User: The target is a transglycosylase SLT domain-containing protein from Flavobacteriaceae.

Target sequence: MKLQSIPSQPKTISFANEKVPLDKYYVQERLDRELLVNTFWHSNTILVLKRSKKYFPIIEPILSKNGIPDDFKYLAVIESGLIHVKSPAGAEGFWQFMPQTAREYGLEVNADVDERLHLIKSTESAAAYLKYAYEVFGNWTLAAASYNAGMQRIQSAMNKQKAKSYYDLFLNEETSRYMHRLLANKVDF

Starting binder: MKDYSGLTREEIRQFLRKSYKAAKEQEKTGEDDEEERQAFLDFMRHMDEDEAYDILREVMEENQ

In silico complex, binder last:
Amino acid sequence: MKLQSIPSQPKTISFANEKVPLDKYYVQERLDRELLVNTFWHSNTILVLKRSKKYFPIIEPILSKNGIPDDFKYLAVIESGLIHVKSPAGAEGFWQFMPQTAREYGLEVNADVDERLHLIKSTESAAAYLKYAYEVFGNWTLAAASYNAGMQRIQSAMNKQKAKSYYDLFLNEETSRYMHRLLANKVDF
Amino acid sequence: MKDYSGLTREEIRQFLRKSYKAAKEQEKTGEDDEEERQAFLDFMRHMDEDEAYDILREVMEENQ
């Protein structure tokens, strides 16, 4: 019954208490595609869910203490699958910091030490990044998108396109998918 | 970044069949196959979106 295991979209969904405009066909379509991808590789979804039982109890209190909405735990899910992984570009750990960004947010990264692999410290650094991004955008969805695209690129797109909502911006394919990937995991969990 | 443009429907299907077999083997063994999953994700990122998703659904239905 594999097709019956594909979660149907909920009638409403939010991210960080920000409404997702499911009345727009392109939002529905992108979310449905990400749900389909997760169902295609269902074994990985189950594996990440098992990891979340171990790691969400560590991540959740740190996000809460720093005033970051709980839904941002799903950012760690889409960035790393809750495993220590290094990207081809050199991003590392649950939160996939690049070395320079990690240092800017208080992590020691050098030849001998890489605190991006320290779950508690890297989560505090991710929270600090997200807090600053929220100060810039006044919106958690845009703050999350800026984790993928960078704050300057999101600001530039908003100004040039005269749009304030992530879902109304024309962004590159990776960034346009990013929030839908995050939401698909929220739906699956 | 690999260029997957120009693939026929059958070539896309064969790639996705290989990916789905790896996903199902992981389900049976419980062993992580991150290399195959990343190859699948990279493939889906670079494919013609509508056609790739249609074929993905077809491949999943073949293995019912």

All structures and binding effects here are model predictions, not experimental findings.

What do the binder mutations L56→Y and R57→F do?

Model: They are predicted to impair binding severely. In helix 3, L56 rests against target L36 and F40, and R57 against L36. The variant has no reliable pose, perhaps because two aromatic rings crowd this patch.

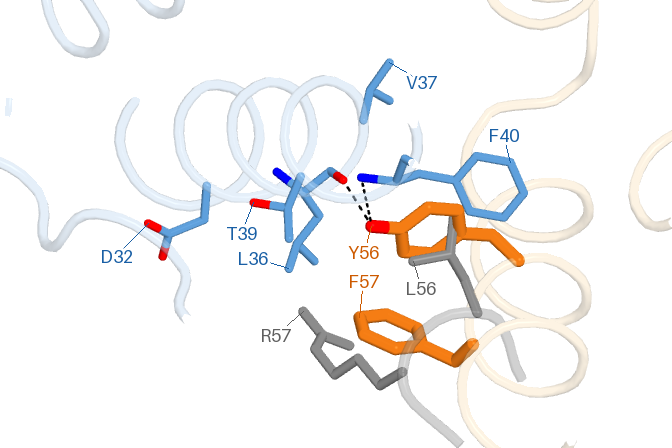
L56→Y and R57→F near target L36 and F40, with old side chains gray, new ones orange and target residues blue. Dashes in these pictures mark polar contacts in a single prediction; the text counts only contacts that most of the models share.

User: What about R37→E with E61→Y?

Model: The modelled interface deteriorates, and its pose becomes uncertain. Binder R37 lies against target W41 and N44, which a shorter, acidic side chain may cover poorly. E61 has no stable contact to lose, though its mutation could also contribute.

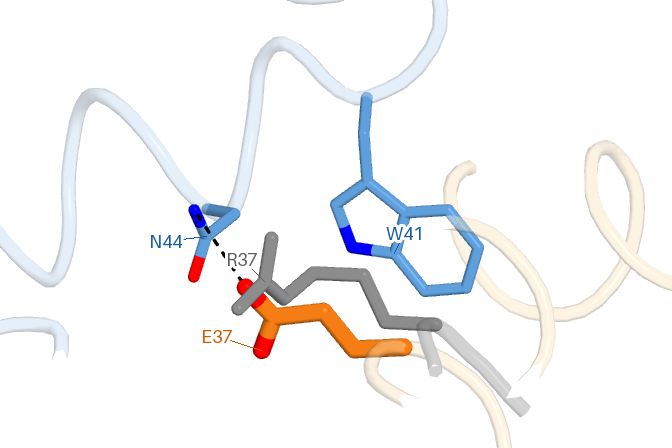
R37→E beside target W41 and N44.

User: And E27→M with E36→F?

Model: The pair is predicted to be very damaging. Binder E27 originally touches target S43, and E36 touches target W41. Both acids become hydrophobic, but with no dependable pose, their new contacts are unknown.

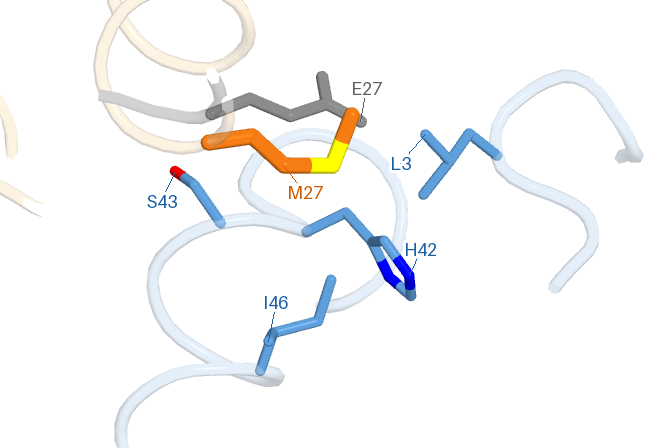
E27→M near target H42 and S43.

User: How does E36→F fare alone?

Model: It is inferior by the score, though less so than the pair, suggesting that E27→M adds harm. A ring beside target W41 seems chemically reasonable, yet the model cannot place this binder with confidence.

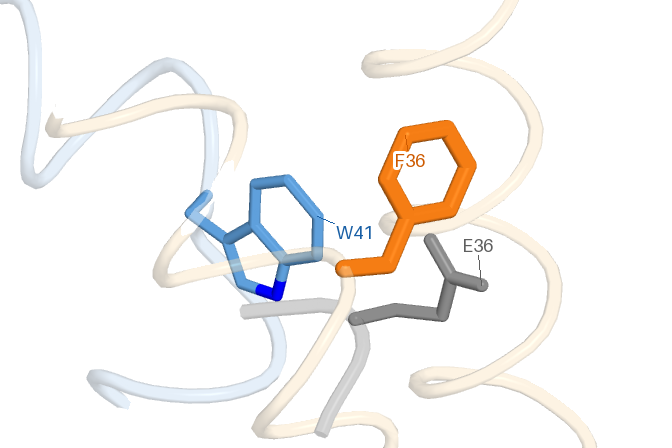
E36→F beside target W41.

User: What happens with A23→V and E49→F?

Model: The modelled interface improves, making this variant the reference. In helix 1, V23 keeps alanine's contact with target W41 and backbone hydrogen bond to S43, and also reaches H42. Binder position 49 gives up a salt bridge to target R33 but escapes the like charge of E173, and its new ring only grazes R33. Either mutation could explain the gain.

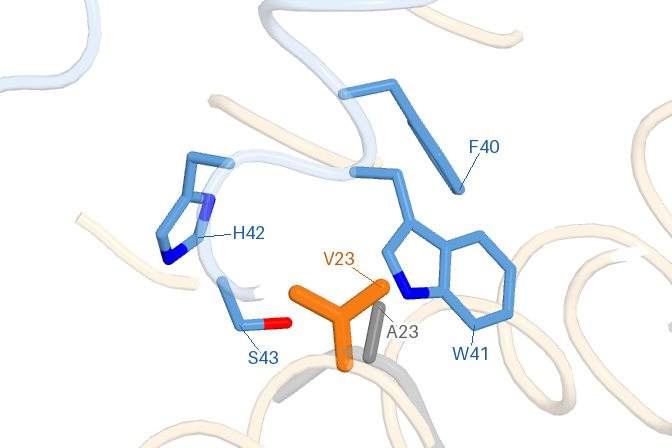
A23→V among target W41, H42 and S43.

User: What about K24→H with L56→R?

Model: Predicted binding suffers badly, and no clear pose emerges. Binder K24 only brushes target H42, so the likelier cause is a charge replacing leucine against the target's hydrophobic L36 and F40.

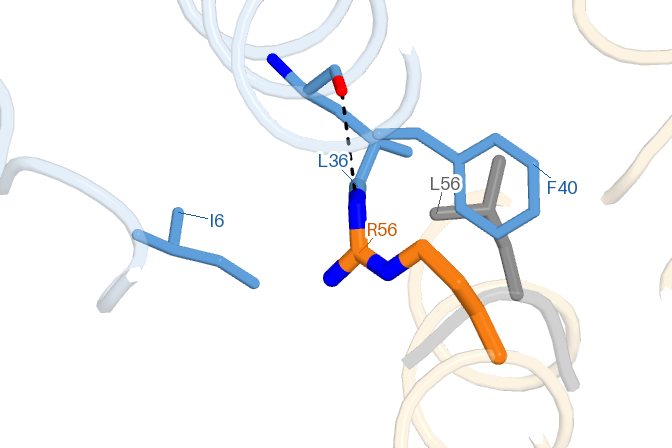
L56→R near target L36 and F40.

User: And A22→K?

Model: This mutation is predicted to be advantageous and joins the reference. Alanine touches target W41, whereas lysine finds no lasting partner, so the contacts do not explain the gain.

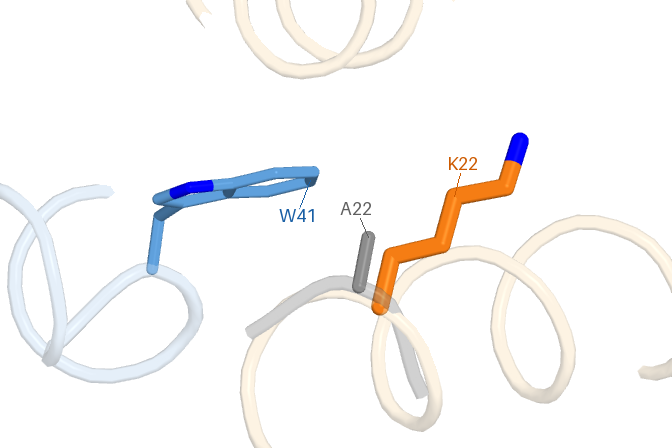
A22→K near target W41.

User: How do Y20→E and D50→T fare?

Model: They are predicted to impair binding. Binder position 20 still meets target F40 but loses H42. T50 sheds the like charge near target E29, but also the salt bridge to R33. Binder L16 leaves target F40 and binder D48 loses a backbone hydrogen bond to target R33, so both patches may be loosening.

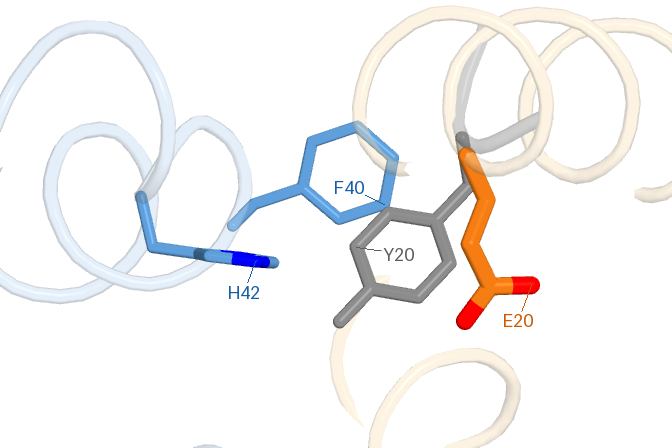
Y20→E beside target F40 and H42.

User: What about V23→A, D32→E, R45→Q and L56→V?

Model: The modelled interface deteriorates sharply. The binder shifts, and its A23 and Y20 lose target H42. Binder E32 trades contacts with target N44 and L47 for a salt bridge to R51, Q45 hydrogen-bonds to target E173 and R177, and V56 retains target L36 and F40. The new polar bonds apparently cannot offset lost packing, though no mutation can be singled out.

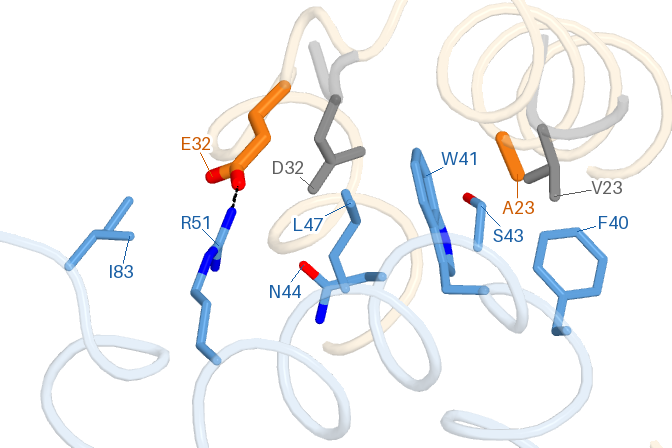
V23→A and D32→E with target W41, N44, L47 and R51.

User: And E36→F with F40→H?

Model: The pair is predicted to be tolerated, with about the same outcome, so the reference stays. In a shifted pose, binder F36 covers target W41 and N44, which binder R37 vacates. Binder H40 keeps target W41 but loses target F40. The smaller histidine may help accommodate F36.

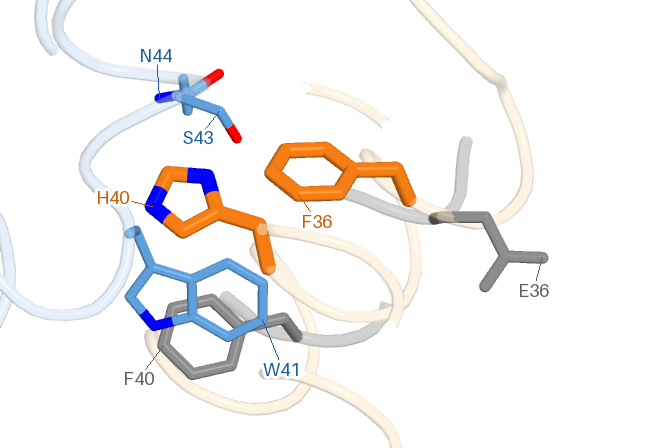
F40→H and E36→F near target W41 and N44, with the old binder laid onto the new pose.

User: What do E27→D, E31→D, E36→A and R37→Y do?

Model: This variant is far inferior by the score. Binder D27 keeps a hydrogen bond to target H42 but loses the salt bridge to K2, plausibly through shorter reach. D31 loses a faint touch on target L47, while A36 and Y37 both retain target W41, and Y37 also N44. These modest changes only partly explain the drop.

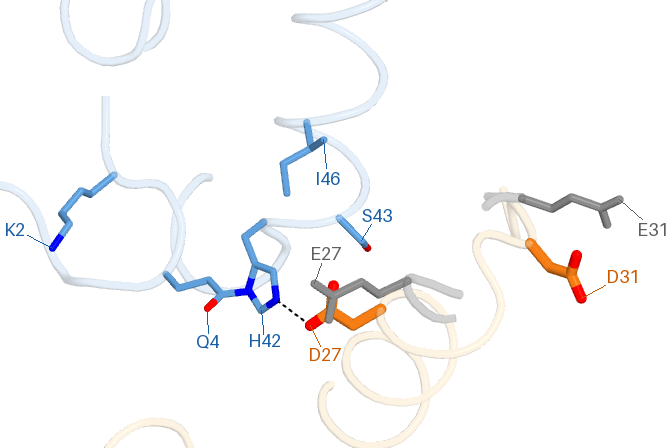
E27→D and E31→D with target K2, Q4 and H42.

User: What about D33→T, E36→F, F40→H and L41→R?

Model: Together they are predicted to improve binding, and all four enter the reference. The pose shifts, with binder F36 extending from target W41 to S43, N44 and L47. Binder H40 exchanges target F40 for a hydrogen bond to N44, while keeping W41. Binder R41 reaches target V85, where leucine only skimmed V37, and T33, like the aspartate, has no steady partner. Since F36 with H40 is neutral, T33, R41 or both appear to tip the balance.

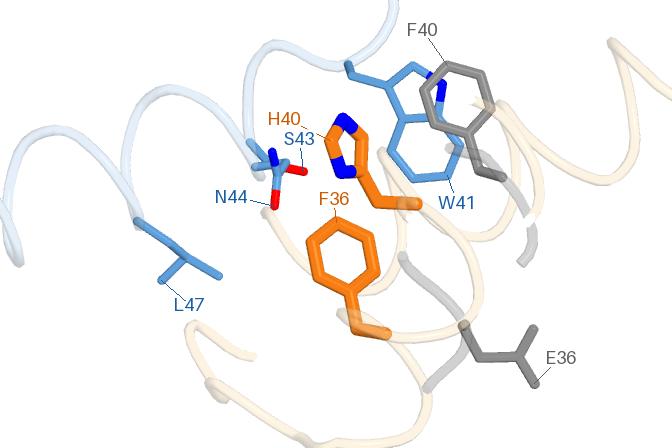
F40→H and E36→F with target W41, S43, N44 and L47, with the old binder laid onto the new pose.

User: And A39→G with Y53→Q?

Model: Predicted binding is greatly impaired. Binder position 39 remains marginal at target W41, and Q53 still meets target R33 and L36, but binder M60 loses L36. Glutamine offers less packing surface, and glycine may destabilize helix 2.

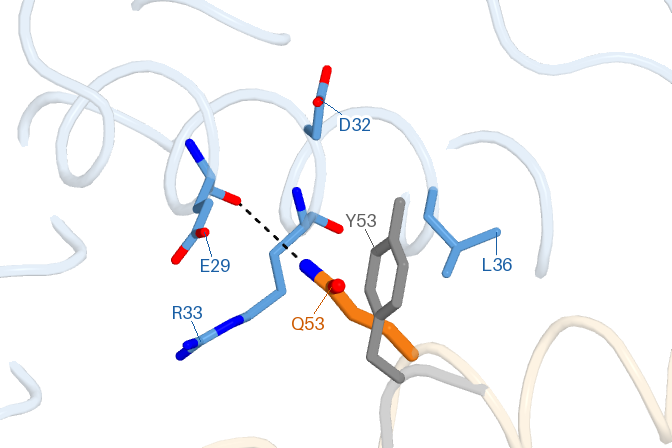
Y53→Q beside target R33 and L36.

User: How do S19→P and Y53→F fare?

Model: The modelled interface deteriorates greatly. Binder P19 adds target W41 to its contact with F40, while F53 keeps target R33 but swaps L36 for V37. Binder Y20 and V23 both lose target H42, possibly because proline distorts helix 1. The missing tyrosine hydroxyl could matter too.

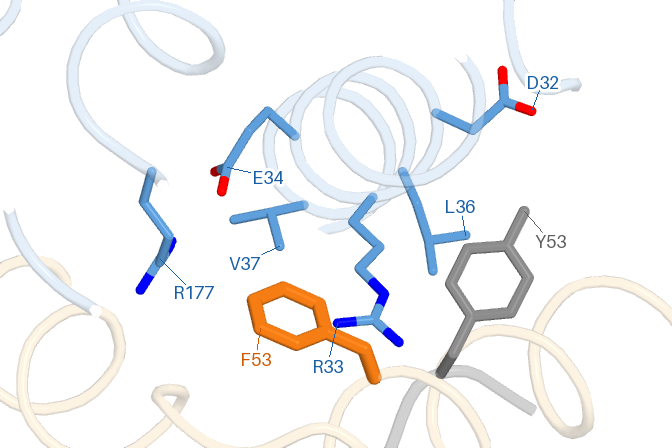
Y53→F near target R33, L36 and V37.

User: What about L16→F, Q26→M, E27→G and R41→I?

Model: These are predicted to be highly damaging. Binder F16 hardly reaches target F40, where leucine packs. M26 loses the hydrogen bond to target S43, G27 loses those to Q4 and H42, and I41 lets go of target V85. Binder F36 also slips off target S43 and L47. The losses probably add up.

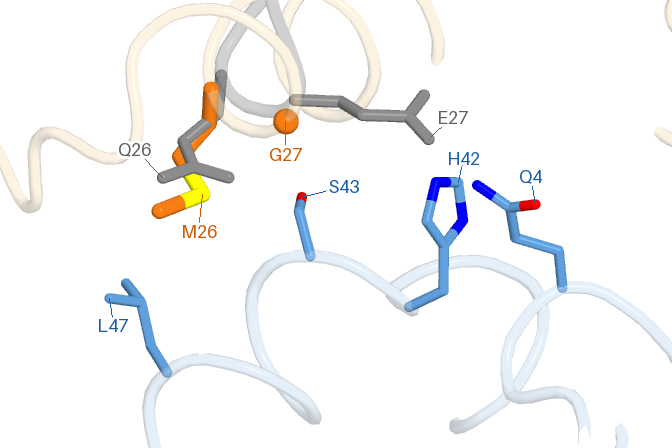
Q26→M and E27→G with target Q4, H42, S43 and L47.

User: Which design is best overall, and what does this target want?

Model: The best carries A22→K, A23→V, D33→T, E36→F, F40→H, L41→R and E49→F. It is far superior to the start by the score, with a confidently modelled interface.

Final binder: MKDYSGLTREEIRQFLRKSYKKVKEQEKTGEDTEEFRQAHRDFMRHMDFDEAYDILREVMEENQ

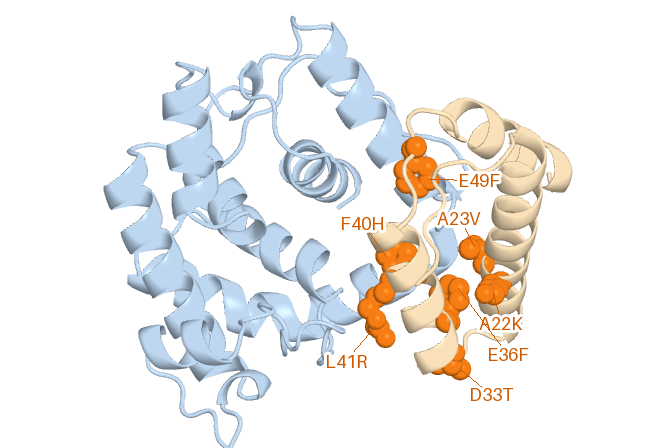
The final complex, with the target pale blue, the binder pale orange and side chains that differ from the start as orange spheres.

The predictions favor hydrophobic cover for target L36 and F40, supplied by binder L16, Y20, Y53, L56, V59 and M60. Around target W41 through L47, they favor binder V23 and aromatic F36, the latter accompanied by H40, T33 and R41. Lysine is preferred to alanine at binder position 22.

Polar partners complete the modelled interface: binder Q26 for target S43, E27 for Q4 and H42, H40 for N44, D32 for R51 and D50 for R33.

The predictions argue against F36 alone. More tentatively, since these mutations come in groups, they disfavor replacing binder L56 or Y53, shortening E27 or removing its charge, and putting glycine or proline in the helices.